# Edits to a minibinder against a Mucoraceae APC4 WD40 protein

Target sequence: MIVSSNSGCFRSNSQKITAMAYSPPHLITAHANNTMEHYLVVSINGSLKIQFKQTLYGHTFRVDALAIDASKQRLVSGDRSGIKIWDLAAQSGECQATLENYTDQFNMPELPHAKINTIGFDEDKIVAILTLSKGPLIKSWSFDF

Starting binder: MKYKEVNYNELRKEFMKKYNISEEEFEKILYAYLLARKRDRKKLPKKVRKILEEIMEYLEKRR

Backbone model:
Amino acid sequence: MIVSSNSGCFRSNSQKITAMAYSPPHLITAHANNTMEHYLVVSINGSLKIQFKQTLYGHTFRVDALAIDASKQRLVSGDRSGIKIWDLAAQSGECQATLENYTDQFNMPELPHAKINTIGFDEDKIVAILTLSKGPLIKSWSFDF
Amino acid sequence: MKYKEVNYNELRKEFMKKYNISEEEFEKILYAYLLARKRDRKKLPKKVRKILEEIMEYLEKRR
Repeated sequence: MIVSSNSGCFRSNSQKITAMAYSPPHLITAHANNTMEHYLVVSINGSLKIQFKQTLYGHTFRVDALAIDASKQRLVSGDRSGIKIWDLAAQSGECQATLENYTDQFNMPELPHAKINTIGFDEDKIVAILTLSKGPLIKSWSFDF
Repeated sequence: MKYKEVNYNELRKEFMKKYNISEEEFEKILYAYLLARKRDRKKLPKKVRKILEEIMEYLEKRR
């Protein structure tokens, strides 16, 4: 993808981008301050323009894994302590759901060393691969009624 | 909602042996399962889809 932008289309800040995902028209950036930003990438007269839509709040650690299903307007994001599900059509800045939310080292002693490597999802499941000191682990959440 | 937790290395070794595939091939198949949406999986080669369906059964439906 080739992006042409003047300085005003990105939020002016010094925050480092720690993860990024793009599924047209949705661009999600994650930052060192644990926030994410949601942009729409649109084509106007053959030029791509980036439009800021919202800031997504709630992660307590750096987000390293992102997955987007643009057809369902859904984002799934992960930090080392948990996974959040977002409705990209909403502009509330709050997630729809959280799967796991470890905030205390006493409940998960490996938390300071945990790394979320990747996330994927579809209508039936969310799957994540994490690295712990014991080695890599696959977590799966299947939606059944 | 059903939750399941699986040791990655154990799954990898089992499927590499059963299907006689390399570590690289297993990783590609697993990532297709993880990253491809259900509708996109139909574009995968038939052999790959069979292995992917068995991974799915291992992770989602049976113990």

The target is an anaphase-promoting complex subunit 4 WD40 domain-containing protein from Mucoraceae, or possibly one domain of it. The 63-residue binder pairs its N-terminal strand with the target strand running from Pro136 to Ser142. Its helices cover target Val127, Ile129 and Ile138 and reach the charged turn from Asp122 to Lys125. All edits are in the binder, and every residue numbered above 63 belongs to the target.

The structures and binding outcomes here are computer predictions, not measurements.

## Glu5Asn + Val6Leu + Arg37Leu

In the binder's strand, Glu5 rests on target Leu137 and Val6 pairs with the Ile138 backbone, while loop residue Arg37 forms a salt bridge with Asp69. The mutant greatly underperforms the starting design in silico. It has no reliable pose, and no single edit can be blamed.

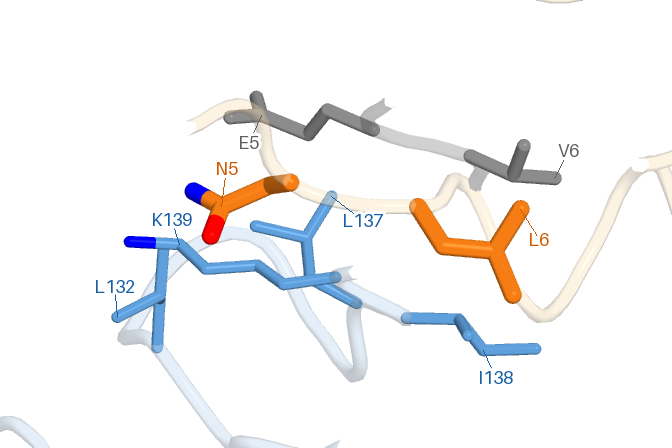
Glu5Asn and Val6Leu overlaid on the earlier pose, with old side chains gray, new ones orange and target Leu132, Leu137, Ile138 and Lys139 blue. Throughout, dashed lines are the polar contacts of just the one model drawn; the text counts only contacts that most of the models share.

## Tyr8Phe

Tyr8, in the first helix, lies against target Pro136 and Ile138 and shares a backbone hydrogen bond with Pro136. With phenylalanine, the modelled interaction gets much weaker and the binder's placement becomes uncertain. Only a hydroxyl is removed, and the contacts do not explain its importance.

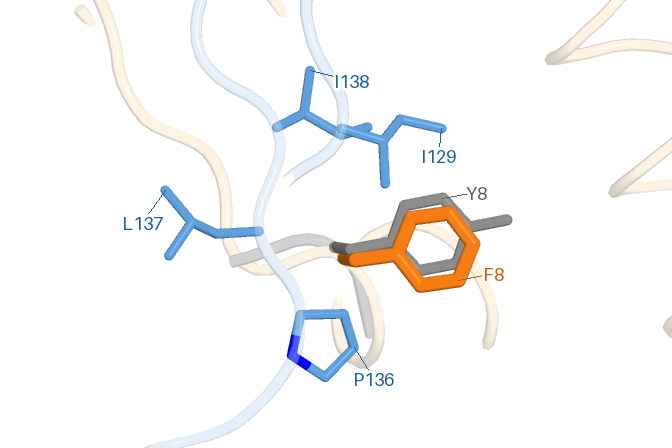
Tyr8Phe beside target Ile129, Pro136, Leu137 and Ile138.

## Leu11Asp

Leu11, also in the first helix, only grazes target Ile138. The aspartate mutant is predicted to bind far more weakly, without a settled pose. A charge may be costly beside this hydrophobic surface, or may disturb the binder's own packing.

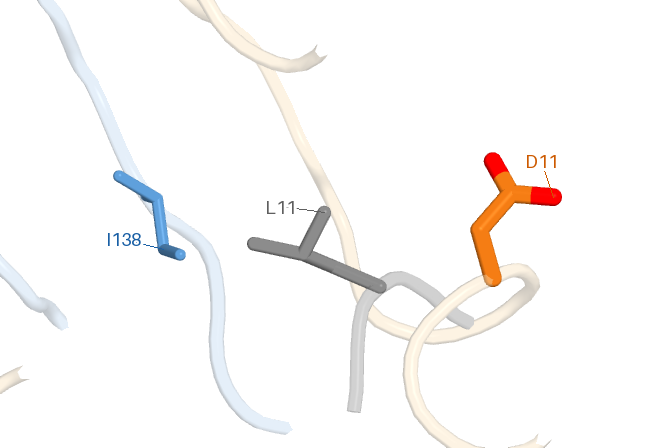
Leu11Asp overlaid on the earlier pose near target Ile138.

## Lys38Tyr

Lys38, in the third helix, touches target Glu123 and forms a salt bridge with Asp124. The mutant underperforms in silico. Tyr38 finds no lasting contact, and binder Tyr33 trades its packing for a hydrogen bond to Asp122. This acidic turn probably prefers a positive partner.

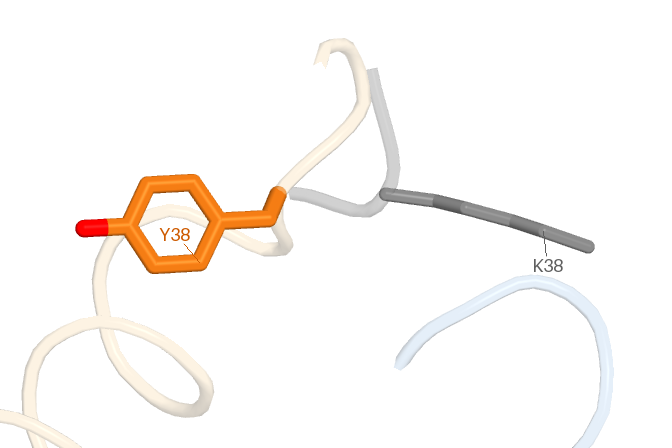
Lys38Tyr with the old binder overlaid on the new pose and no target residue close enough to draw.

## Tyr3Glu + Lys4Gln

On the strand, Tyr3 lies against target Lys139 and Trp141, and Lys4 pairs with the Ser140 backbone. The modelled interaction gets weaker. Gln4 keeps the pairing, Glu3 touches and hydrogen-bonds to Trp141, and binder Glu5 gains a salt bridge to Lys139. These gains may not repay the lost aromatic packing.

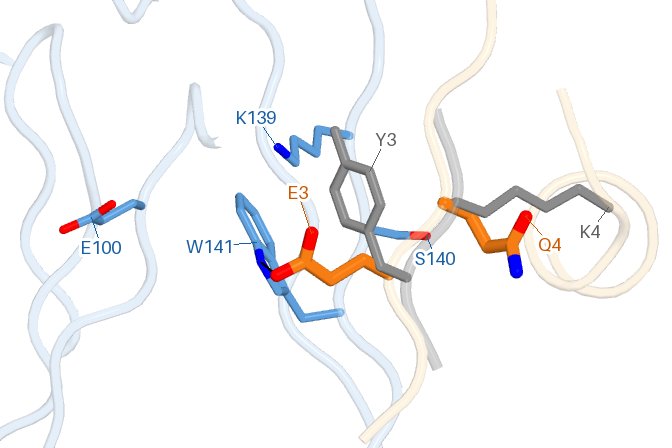
Tyr3Glu and Lys4Gln with target Glu100, Lys139, Ser140 and Trp141.

## Tyr3Val + Tyr8Trp + Lys38Glu

Tyr3 contacts target Lys139 and Trp141, Tyr8 contacts Pro136 and Ile138, and Lys38 pairs with Asp124. This mutant is predicted to bind much more weakly, and no dependable pose emerges. Repulsion between Glu38 and the acidic turn is plausible, though either tyrosine edit could contribute.

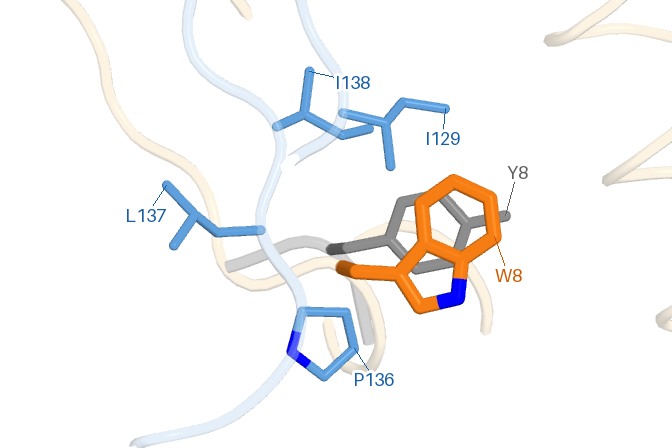
Tyr8Trp among target Ile129, Pro136, Leu137 and Ile138.

## Lys4Gln + Asn7Pro

Lys4 bonds to target Ser140 through its backbone, and Asn7, at the strand's end, brushes Pro136 and Leu137. The mutant outperforms the starting design in silico and becomes the running best. Both positions keep their contacts, while binder Val6 gains packing against Ile138 and Tyr33 loses it against Val127. Proline may stiffen the junction between strand and helix, but its effect is not isolated.

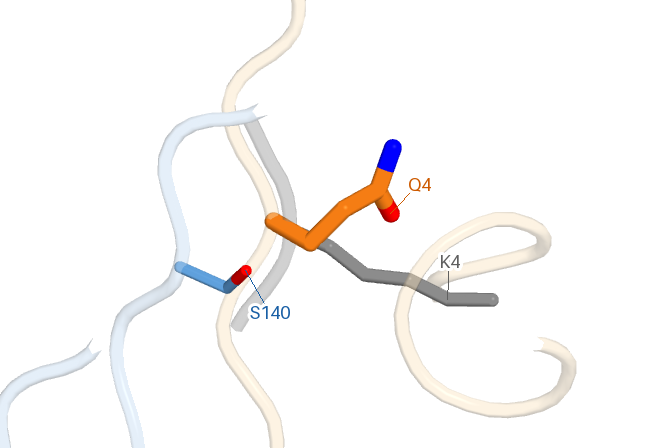
Lys4Gln beside target Ser140.

## Tyr3Arg + Leu35Arg

In the running best, Tyr3 hydrogen-bonds to target Glu100 and lies against Lys139 and Trp141. Leu35, in the second helix, meets Thr118, Gly120 and Val127. The modelled interaction gets far weaker. Arg3 keeps only Trp141, and Arg35 has no stable partner. Arginine may fit poorly beside Lys139, on the uncharged patch around Gly120, or both.

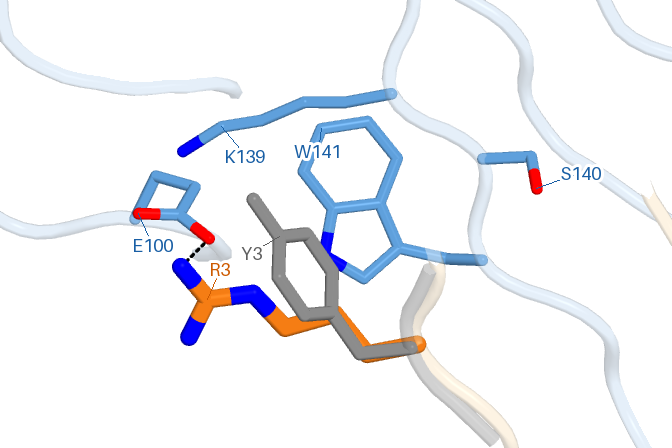
Tyr3Arg with target Glu100, Lys139, Ser140 and Trp141.

## Tyr3Glu

This edit alone replaces the tyrosine that contacts target Glu100, Lys139 and Trp141. The mutant underperforms in silico by a wide margin. Glu3 forms a salt bridge with Lys139 and still touches Trp141, but the Glu100 bond and the packing of binder Val6 disappear. In this background, an ion pair apparently cannot replace the tyrosine.

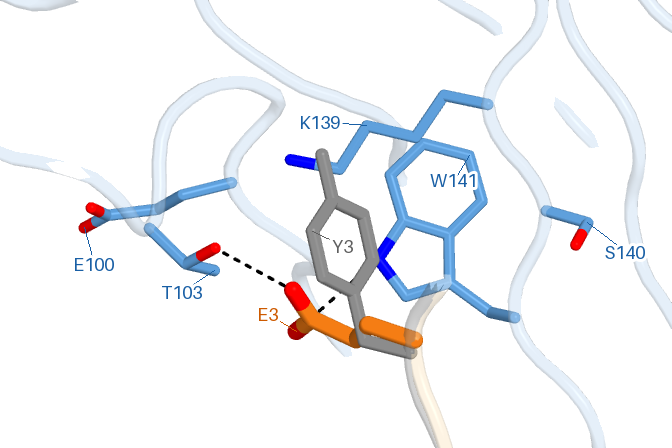
Tyr3Glu with target Glu100, Thr103, Lys139, Ser140 and Trp141.

## Lys2Tyr + Gln4Thr + Tyr8Met

Lys2 and Gln4 pair with the backbones of target Ser142 and Ser140, and Tyr8 sits against Pro136 and Ile138. The mutant is predicted to bind more weakly. The backbone bonds survive and Met8 also reaches Ile129, although binder Val6 loses its packing. The contacts offer no clear cause.

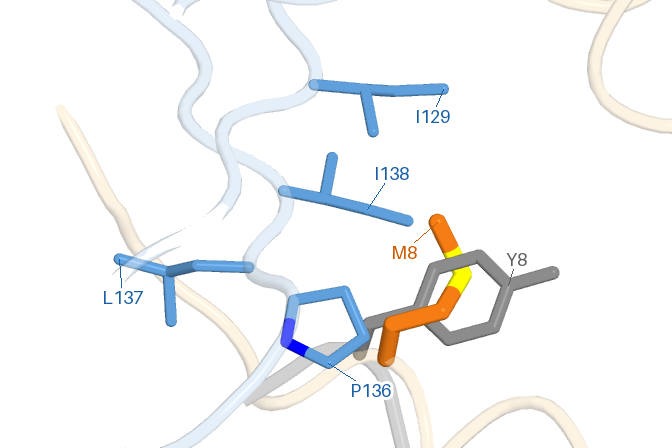
Tyr8Met beside target Ile129, Pro136, Leu137 and Ile138.

## Lys2Arg

Lys2 meets the target only through backbone pairing with Ser142. With arginine, the modelled interaction gets stronger, and the edit joins the running best. Arg2 keeps the pairing and adds a salt bridge to target Asp144, probably helped by its longer reach. Binder Lys38 also gains a salt bridge to Glu123.

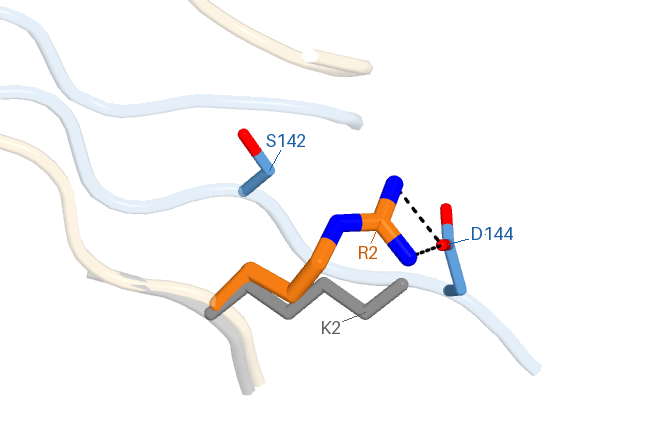
Lys2Arg with target Ser142 and Asp144.

## Asn9Ala + Tyr31Trp + Leu35Glu

Asn9, in the first helix, skims target Pro136. In the second helix, Tyr31 rests on Thr118 and Ile129, and Leu35 now lies only loosely against Thr118 to Gly120. The mutant underperforms heavily in silico and cannot be placed reliably. A bulkier ring or a partly buried charge could be responsible, but the edits are not separated.

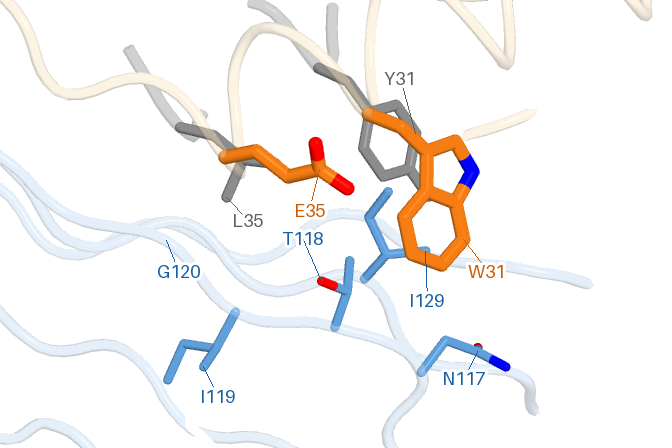
Tyr31Trp and Leu35Glu near target Asn117, Thr118, Ile119, Gly120 and Ile129.

## Tyr3Leu + Gln4Tyr + Glu5Leu

Tyr3 contacts target Glu100, Lys139 and Trp141, and Gln4 pairs with Ser140. Glu5 lies against Leu137 and Lys139, near the like charge of Glu100. The mutant is predicted to bind far more weakly, with no trustworthy pose. The strand may need polar partners for the charged target residues alongside it.

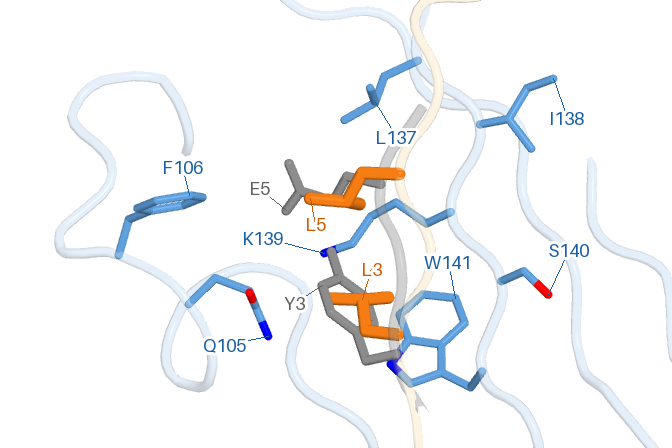
Tyr3Leu and Glu5Leu with target Gln105, Phe106 and Leu137 through Trp141.

## Tyr3Glu + Leu34Met + Leu35His

Tyr3 contacts target Glu100, Lys139 and Trp141. In the second helix, Leu34 covers Val127 and Ile129, and Leu35 grazes Thr118 to Gly120. The mutant outperforms the running best in silico, and all three edits are carried forward.

Met34 keeps the leucine's contacts and extends to Thr118, Ile119 and Ala128. His35 rests on Ile119 and hydrogen-bonds to its backbone and to Thr118. Binder Glu3 and Glu5 both form salt bridges with Lys139. Since Tyr3Glu alone is harmful in an earlier background, the helix edits probably supply the gain, with flexible methionine fitting the surface and histidine satisfying its polar groups.

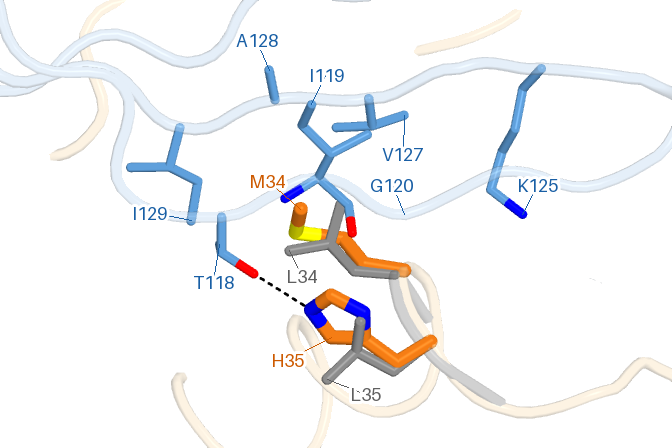
Leu34Met and Leu35His against target Thr118 through Gly120, Lys125 and Val127 through Ile129.

## Pro7Asn + Met34Leu + His35Leu

These edits restore starting residues. Pro7 lightly touches target Pro136 and Leu137, Met34 spans the strands carrying Ile119 and Val127, and His35 bonds to Thr118 and Ile119. The modelled interaction gets much weaker. Leu34 retreats to Val127 and Ile129, Leu35 only brushes Ile119, and Asn7 skims Pro136. This supports a role for the helix pair, although losing proline may also matter.

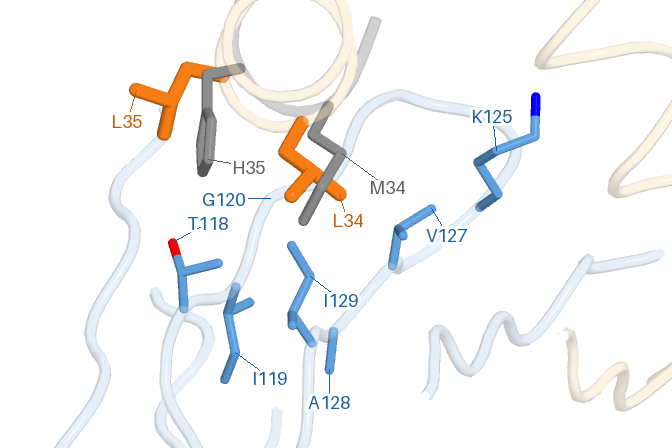
Met34Leu and His35Leu against target Thr118 through Gly120, Lys125 and Val127 through Ile129.

## Tyr8Asn + Lys38Asp + Glu60Ala

Tyr8 now nestles among target Ile129, Pro136 and Ile138, and Lys38 forms salt bridges with Glu123 and Asp124. Glu60, in the fourth helix, contacts Lys125 and Ser142 and lies near the like charge of Asp124. The mutant is predicted to bind much more weakly, and its pose is uncertain. Losing the ring and facing the acidic turn with aspartate are both plausible causes.

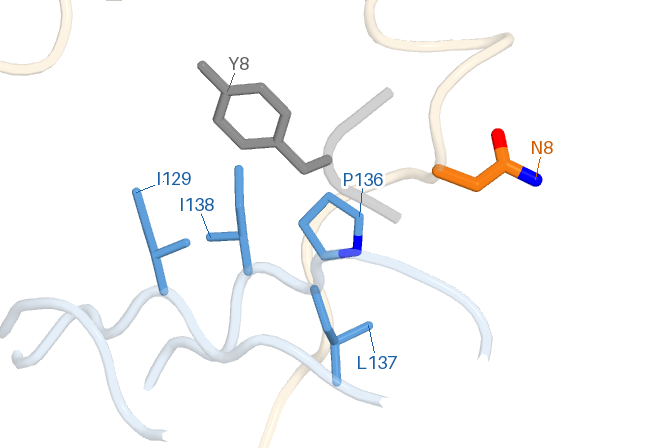
Tyr8Asn overlaid on the earlier pose with target Ile129, Pro136, Leu137 and Ile138.

## Lys2Arg + Tyr3Glu + Lys4Gln + Asn7Pro + Leu34Met + Leu35His

The overall best design carries these six edits and is predicted to bind far more tightly than the starting design, with a confidently modelled interface.

Final binder: MREQEVPYNELRKEFMKKYNISEEEFEKILYAYMHARKRDRKKLPKKVRKILEEIMEYLEKRR

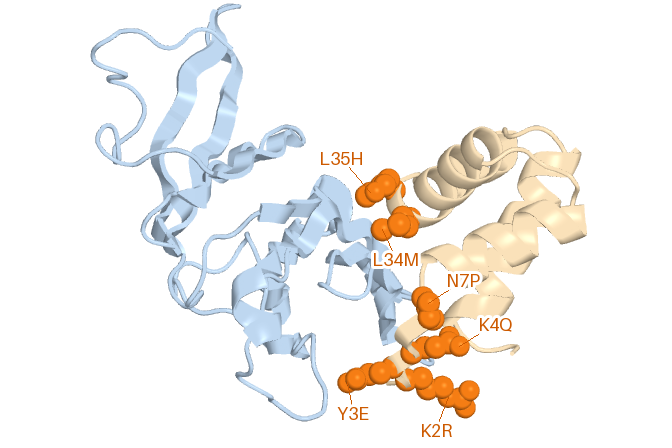
The final complex, with the target pale blue, the binder pale orange and side chains that differ from the start as orange spheres.

## What this target wants

The predictions favor a binder strand whose backbone at positions 2, 4 and 6 pairs with target Ser142, Ser140 and Ile138. They prefer arginine at 2, although its Asp144 salt bridge is absent from the final model, and Gln4 together with Pro7. Position 3 favors tyrosine, with glutamate succeeding only alongside Met34 and His35.

In the helices, they favor tyrosine at 8 against target Pro136 and Ile138, a flexible hydrophobic methionine at 34 together with a hydrogen-bonding histidine at 35, and a positive side chain at 38 facing Glu123 and Asp124.

They argue against aspartate at 11, replacing Tyr8 even with phenylalanine, and removing the positive charge at 38. Arginine or glutamate at 35 also looks unfavorable, though each appears only alongside other edits.